The target was a SipW-cognate class signal peptide from *Brevibacterium*, possibly one domain of a longer protein: MRIVQRGLRARRLVATAAALAVTATFATAVPLSQAVDAAPNPLRGKTTTHTLDIADDGSYSVQMATEVDLALETTWSFGGDIHDGFRLPDTDSLLPPYLRAHYSNPQGTIDSTPADATIESEMHSVDIGFSTDELAGGSHRGVLDYEVAGAAMPAANVYGDEDRGVVVYFRPLDRGDLVIESAAPITAVDCEVFSPYGEPCGEKKGDGWTVSGEDLLHDHTVIDAVRITIDVDPKSLPTPEIDS

The starting binder was a nanobody, a single antibody domain that binds mainly through three loops, CDR1 to CDR3: QVQLQESGGGLVQPGGSLRLSCAASGLTGSLYVMGWFRQAPGKEREFVAMIRSITGIADYADSVKGRFTISRDNGKNTVYLQMDSLKPEDTAVYYCAAGRGRAWGVLQPEGYDSWGQGTQVTVSS

A model of the two together, with the target as the first chain:
Amino acid sequence: MRIVQRGLRARRLVATAAALAVTATFATAVPLSQAVDAAPNPLRGKTTTHTLDIADDGSYSVQMATEVDLALETTWSFGGDIHDGFRLPDTDSLLPPYLRAHYSNPQGTIDSTPADATIESEMHSVDIGFSTDELAGGSHRGVLDYEVAGAAMPAANVYGDEDRGVVVYFRPLDRGDLVIESAAPITAVDCEVFSPYGEPCGEKKGDGWTVSGEDLLHDHTVIDAVRITIDVDPKSLPTPEIDS
Amino acid sequence: QVQLQESGGGLVQPGGSLRLSCAASGLTGSLYVMGWFRQAPGKEREFVAMIRSITGIADYADSVKGRFTISRDNGKNTVYLQMDSLKPEDTAVYYCAAGRGRAWGVLQPEGYDSWGQGTQVTVSS
């Protein structure tokens, strides 16, 4: 079983020696600032597109397609992590302070060959992705699929308007463009740089919606969430399943 | 039950053009992807092109980019593959496929739930 780490792992850079900082009073620990002449940066370019397919019950699948251009042979990790966001209990906020998405069914490919994708859940974060064996220099395409449930609620909880249907929350694992497809009509898309505060973003594409990668960034950091309003009867949302 | 029927295959000279059609019936809901795959003798089935139902966004295999165009009919579940500048290596049985949305760029047949019977395209002088 493989544990997927955010971004580049120590073994990806070969010598992110900071990962060695455990236990051992034994001799091999070297301060990261002094220890290692950096290996050449293997990354010449990276482009990611997220695609969402939203079902009538407010659940959705995510497809992350990432093109990397590598300067040299190396391993690589695809995916990322989501900090589940701890919201303070003092919220009279119109947004749910503890909305917790449930992530499942990870699948990956590298250059169209299956890869072992995993989801690792911790108290305040979820890591989703896969790692590769050595990849030759040049262009490679990693694709990560996963499913999300429990990230939807009645729009009235946000807007106070019972006729607005359902809101669905997407938390990006990484930067990149966003394509949104939904079985029910999309009526609004808002980017929450800092939840719960959102501003309209993106634009219609056919009956769907797109959001540029620039709108998913604020100050070089991926925004907190994209809020997607769909025309679905809130009573169609599944009753949350509470794990005993 | 989803049913897919291809048409438009045939014999064409190198540099020529063909337009394949795929009529779908039994698709429920509006959220799906339709695609084209091909299989040459002795080879595995390979991805050619796909189009998403909601946005109309398409993707293509590198070997056909700039030469093939996938499109769909407004108001009908019919998908077309316009094939221009055909080459002998394009000779294959072409299959229409439909499925729920998949990761963009997953080029494997396992991502599709329903398949047509195929239509032969032969590019020969």

Residues are numbered sequentially along each chain, not by an antibody scheme. Every structure and outcome described here was computed; none was measured in an experiment.

The site was a largely stranded surface of the target with a mixed character. Acidic residues (D53, E67, D145, E147, E181) lay among basic ones (R141, K205), polar ones (Q63, Q107, T109) and small greasy patches such as V143 and V179. In the starting model, CDR2 did most of the work. Binder R52 formed a salt bridge with target E181 and packed against T51, T55 hydrogen-bonded to E181, I57 lay against V179 and K205, and D59 paired with R141. From CDR1, S30 hydrogen-bonded to the backbone of A183 and L31 packed on D53, E181 and A183. CDR3 contributed little beyond a hydrogen bond from the backbone of A103 to Q63.

The S53W, W104F, G105Q, Q108L form of the binder was predicted to grip the target far more tightly than the starting design, and it became the incumbent. W104 had only brushed Q63, whereas F104 packed against N105, Q107, D145, Y146 and E147. Q105, where glycine had made no steady contact, settled on Q107 and D145, and L108 packed on T109. W53 made no steady contact at all. The whole pose shifted, and R52 now paired with D53 as well as E181. A likely reason is that CDR3 now offered side chains that filled space against the target, though the changes came together and none can be credited alone.

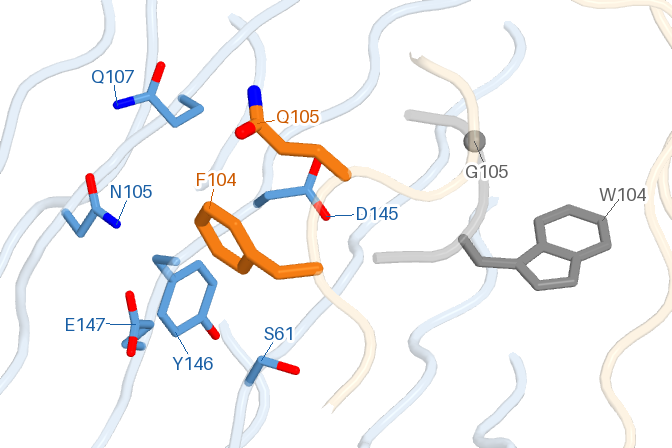
W104F and G105Q near target residues N105, Q107, D145, Y146 and E147, with old side chains in gray, new ones in orange and the target in blue, the old binder being laid onto the new pose. Dashes in these pictures mark polar contacts in a single prediction; the description keeps to bonds found in a majority of the models.

T55V and L108I against the target: strongly unfavorable, by prediction, so the incumbent stayed. T55 had hydrogen-bonded to E181 through both its backbone and its side chain. V55 still packed on E181, K205 and G208, and reached V179, but both hydrogen bonds were gone. I108 only grazed T109, where leucine had packed. Valine is close to threonine in size but has no hydroxyl, so the loss of polarity beside an acidic residue probably mattered, although L108I may have contributed.

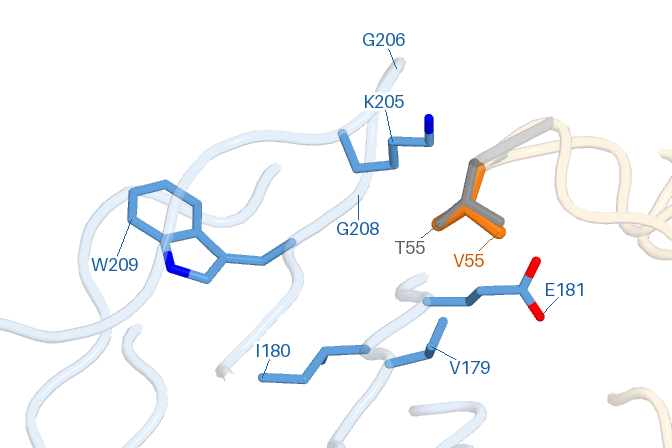
T55V in CDR2, beside target residues V179, E181, K205 and G208.

For the mutant carrying G56D, Q105N, L107G and L108A, predicted affinity for the target decreased greatly, and the incumbent was kept. Three CDR3 contacts vanished: Q105 on Q107 and D145, L107 on V143, and L108 on T109. None of the replacements made a steady contact. D56, like the glycine before it, touched nothing steadily. R52 also lost its hydrogen bond to Q63 and its packing on T51. The shorter CDR3 side chains probably left too little surface against the target, but the model does not separate their effects.

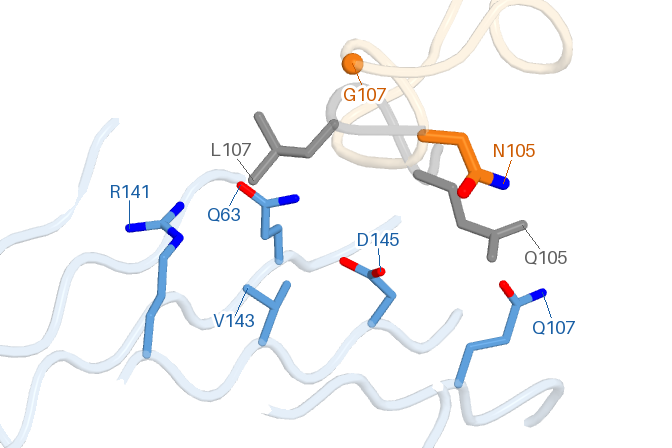
Q105N and L107G in CDR3, near target residues Q107, V143 and D145.

Next came the binder carrying L31I and G56D, which was predicted to outperform the incumbent and so replaced it. The contacts do not explain why. Neither position touched the target steadily before or after, since L31 had already lost its contacts when the pose shifted. Elsewhere there were only losses: the backbone hydrogen bond from T55 to E181, and R102's hydrogen bond to S59 and packing on Y60.

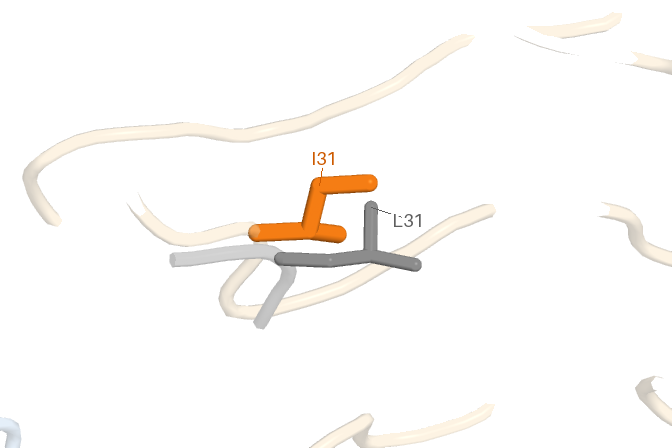
L31I in CDR1, with no target residue close enough to be drawn.

T55Y with R102K was, relative to the incumbent, likely to be highly detrimental to binding by prediction, and it was not carried forward. In the incumbent, T55 hydrogen-bonded to E181 and packed on E181 and K205, while R102 formed a salt bridge with E147. The mutant's own placement was too uncertain to read contacts from. Tyrosine is much bulkier than threonine, which may have crowded this spot. Lysine kept the positive charge at 102, so charge alone does not account for the result.

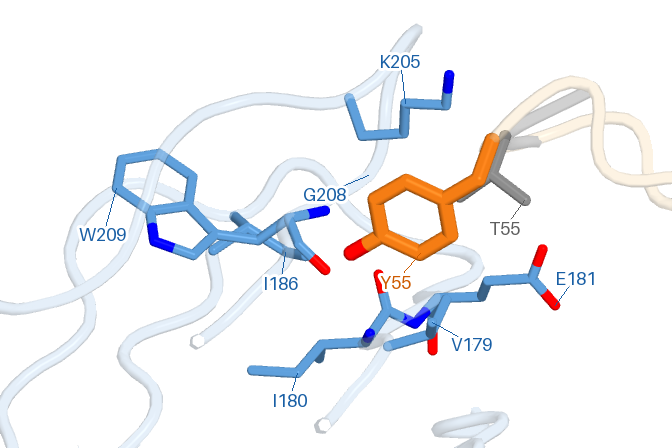
T55Y near target residues V179, E181, K205 and G208, the variant being laid onto the earlier design's pose.

The Y32F, R52K, I57V, R102K form was predicted to grip the target far less tightly, and the incumbent stood. Y32 had packed on D53, I57 on V179 and K205, and R102 had paired with E147. R52 had been the busiest, with salt bridges to D53 and E181, a hydrogen bond to Q63 and packing on T51. No dependable pose was modelled for the mutant. Both lysines preserved charge, so perhaps arginine's larger, flatter head group was what these places used, but four changes at once leave that open.

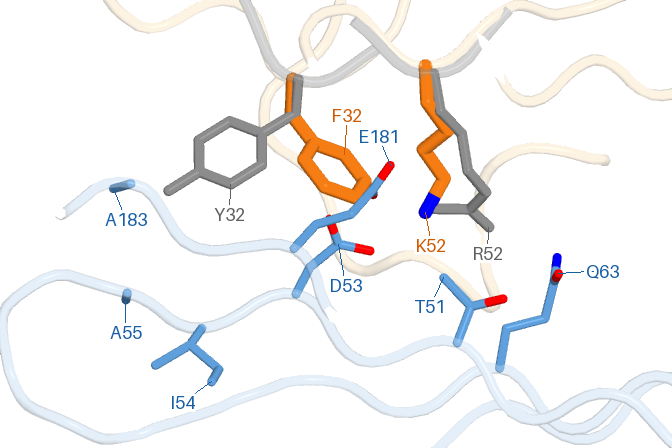
R52K and Y32F near target residues T51, D53, Q63 and E181, the variant being laid onto the earlier design's pose.

I54Y and F104G against the target: unfavorable, as predicted, and the incumbent was retained. Y54 made more contacts than isoleucine had, adding S182, A183 and G208 to E181 and D207. G104, by contrast, gave up the broad packing of phenylalanine on N105, Q107, D145, Y146 and E147. R52 lost its salt bridges with D53 and E181, and D59 lost its own with R141. The missing aromatic ring is a plausible cause, though I54Y was not tested apart from it.

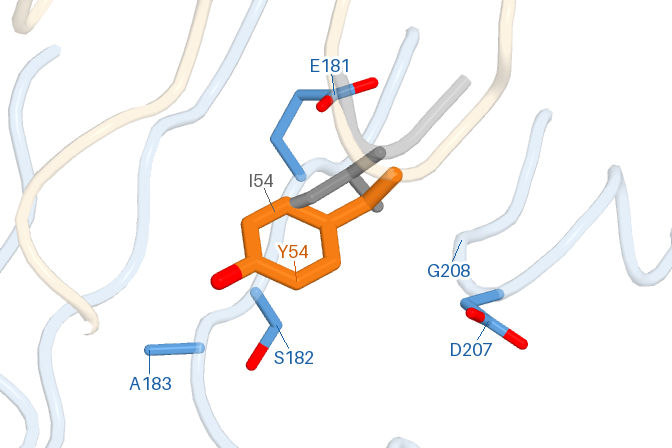
I54Y in CDR2, near target residues E181, S182, A183, D207 and G208.

For the mutant with Y32K and G99I, predicted affinity increased, and it became the incumbent. Y32 had packed on D53; K32 did the same and added a salt bridge. R52 gave up its own link to D53 but kept E181. The backbone of T55 regained its hydrogen bond to E181, and that of A103 gained one to D53. I99 made no steady contact, and L107 lost its packing on V143. A positive charge facing an acidic residue is a sensible reason for the gain, but G99I cannot be ruled out as a contributor.

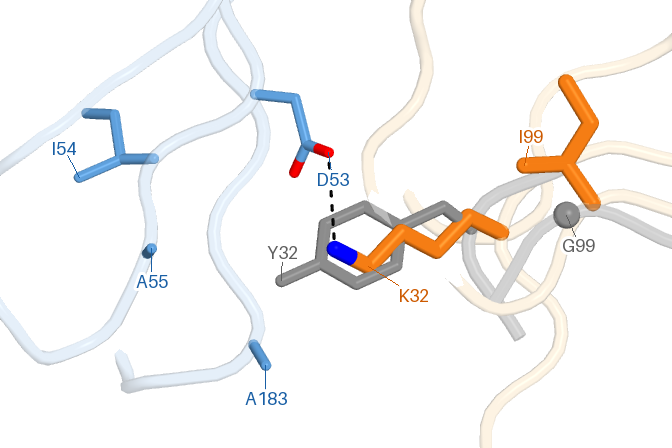
Y32K and G99I, near target residue D53.

Then came the binder carrying T55F and R102W, which was predicted to fall far short of the incumbent and was dropped. T55 now hydrogen-bonded to E181 through backbone and side chain and packed on K205 and G208. R102 hydrogen-bonded to S59, packed on Y60 and S61, and paired with E147. The mutant had no reliable pose. Both replacements were large, uncharged aromatics, and tryptophan could not have kept the salt bridge to E147, which may be part of the reason.

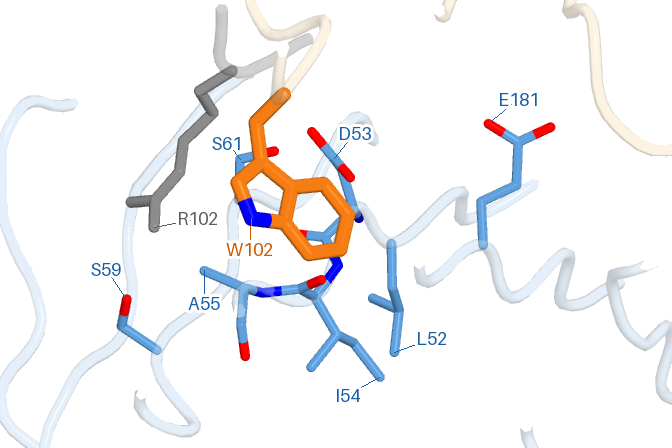
R102W near target residues D53, S59 and S61, the variant being laid onto the earlier design's pose.

G101Y with V106L was, relative to the incumbent, predicted to be highly detrimental to binding, and the incumbent remained. Y101 lost even the slight touch glycine had made on D53, and L106 brushed Q63 just as valine had. The losses lay elsewhere: R52's hydrogen bond to Q63, I54's packing on S182 and T55's on G208. A bulky tyrosine in place of glycine may have disturbed its surroundings, but the contacts do not settle it.

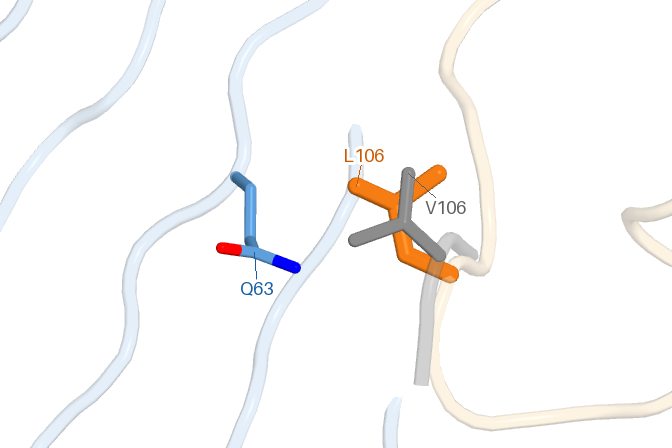
V106L in CDR3, beside target residue Q63.

The K32R, R52T, I54Y, D59E form was predicted to grip the target far less tightly, and the incumbent was kept. K32 had paired with D53, R52 with E181, and D59 with R141, while I54 had packed on E181, S182 and D207. The mutant's pose was not trustworthy. K32R and D59E preserved charge, whereas R52T removed a positive charge facing E181, which makes it a reasonable suspect but not a proven one.

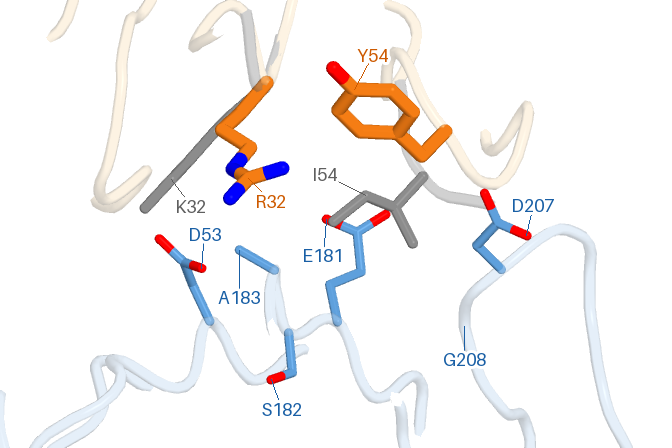
I54Y and K32R near target residues D53, E181, S182 and D207, the variant being laid onto the earlier design's pose.

T55I, D59E, G101D and R102I against the target: strongly unfavorable, by prediction, and nothing was carried forward. The changes fell on T55's hydrogen bonds to E181, D59's salt bridge with R141, G101's light touch on D53 and R102's links to S59 and E147. Again no firm pose emerged. Isoleucine could supply neither the hydroxyl at 55 nor the charge at 102, a likely handicap on this polar surface.

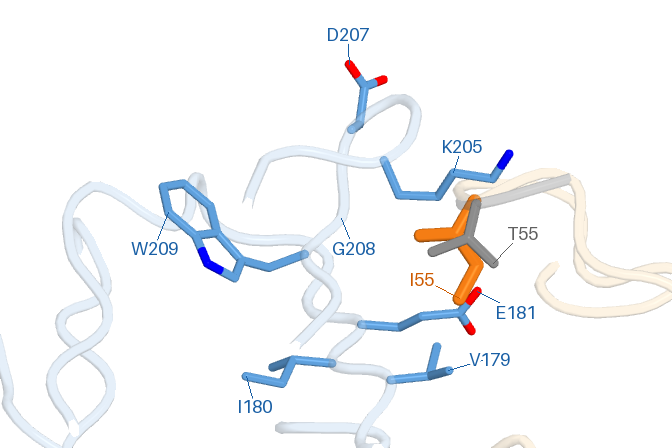
T55I near target residues V179, E181, K205 and G208, the variant being laid onto the earlier design's pose.

For the mutant with I54M, G101D, R102K and F104H, predicted affinity dropped greatly, and the incumbent stayed. Here the pose was readable. M54 kept isoleucine's contacts and added G208, and D101 still only skimmed D53. K102 held the salt bridge with E147 but lost the hydrogen bond to S59 and the packing on Y60 and S61. H104 kept D145, Y146 and E147 and gained S61, but left N105 and Q107. The poorer fit of K102 probably contributed, though its share is unknown.

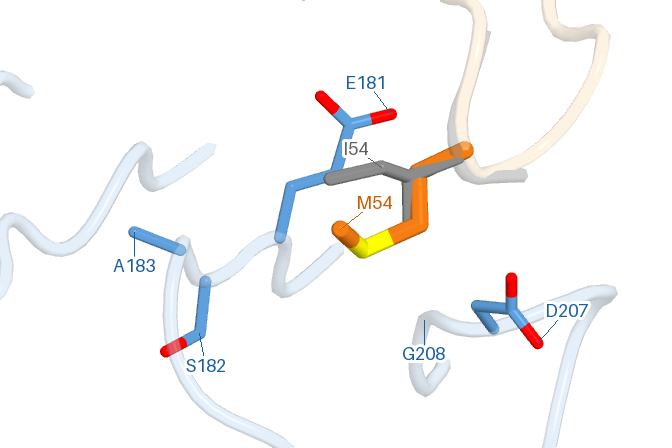
I54M in CDR2, near target residues E181, S182, D207 and G208.

Next was the binder carrying R52L, I57E, R102Y and L107I, which was predicted to do far worse than the incumbent and was set aside. R52 had served E181, Q63 and T51; I57 had packed on V179 and K205; R102 had served S59 and E147; L107 had touched Q63, R141 and V143 only lightly. The mutant's pose was unreliable. Losing two positive charges opposite acidic residues is the simplest explanation, if not the only one.

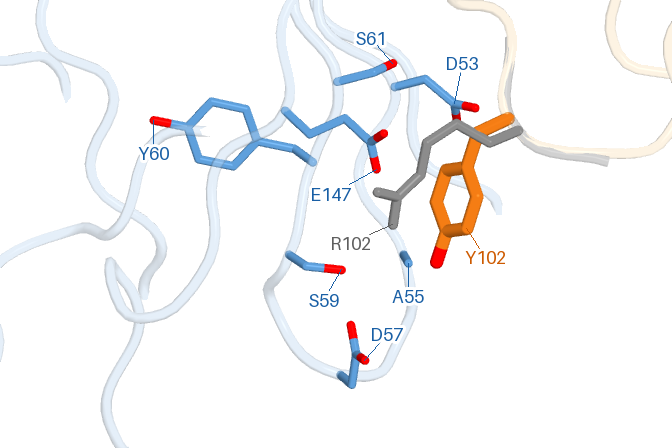
R102Y near target residues S59, Y60, S61 and E147, the variant being laid onto the earlier design's pose.

Q105L with L107V was, relative to the incumbent, likely to be highly detrimental to binding by prediction, and the incumbent was left in place. L105 still packed on Q107 and D145, but the backbone hydrogen bond to D145 was lost. V107 touched T109 and V143 lightly, no longer reaching Q63 or R141, and I54 lost its packing on S182. Greasy leucine probably suited the polar pair Q107 and D145 less well than glutamine did, though L107V may share the blame.

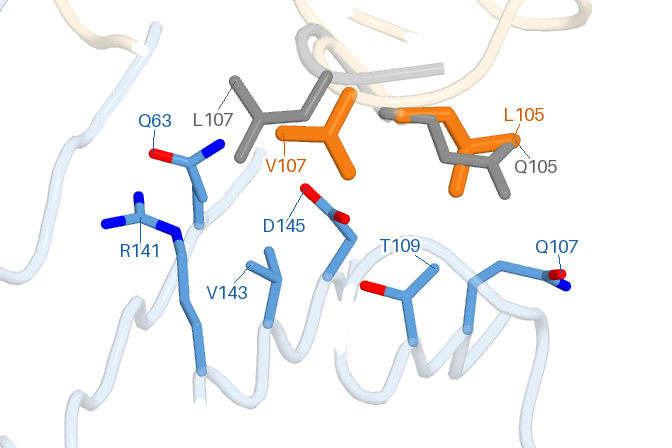
Q105L and L107V in CDR3, near target residues Q107, V143 and D145.

The overall best was therefore the mutant that brought in Y32K and G99I, on top of S53W, W104F, G105Q, Q108L, L31I and G56D. It was predicted to bind far better than the starting design: QVQLQESGGGLVQPGGSLRLSCAASGLTGSIKVMGWFRQAPGKEREFVAMIRWITDIADYADSVKGRFTISRDNGKNTVYLQMDSLKPEDTAVYYCAAIRGRAFQVLLPEGYDSWGQGTQVTVSS

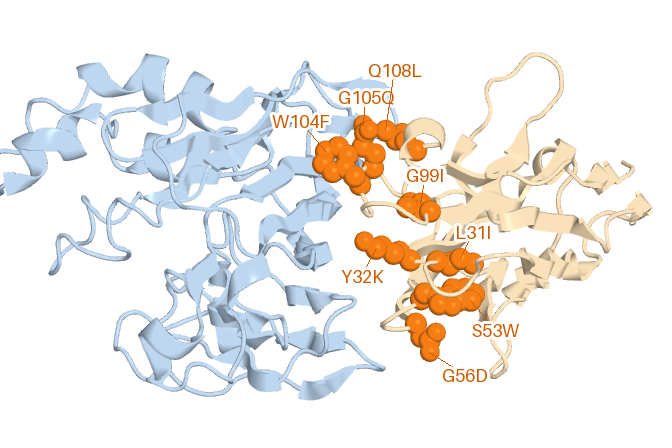
The whole final complex, with the target in pale blue, the binder in pale orange and the side chains that differ from the start as orange spheres.

What the predictions favor is a binder that answers this target's acidic residues with positive charge and fills the ground between them. R52, facing E181 and Q63, and R102, facing E147 and S59, were best left as arginine. Every replacement, lysine included, came in a mutant that fared far worse, so charge alone may not be enough. Lysine at 32 suited D53. At 55 the site favored a small side chain with a hydroxyl, as threonine has, next to E181; valine, isoleucine, phenylalanine and tyrosine all appeared in much poorer mutants. D59 opposite R141 is worth keeping, since even glutamate appeared only in failures.

In CDR3, an aromatic phenylalanine at 104 and a polar glutamine at 105 covered the stretch from N105 to E147, and leucine at 108 packed on T109. Glycine or histidine at 104, asparagine or leucine at 105, and alanine or isoleucine at 108 are better avoided. Isoleucine at 54 and 57 is the safer choice, and new side chains at G101 found no useful contact. Most of these changes were tested in company, so each lesson is a leaning, not a rule. The gains that came with L31I, G56D and G99I, none of which touched the target steadily, are a reminder that contacts do not explain everything.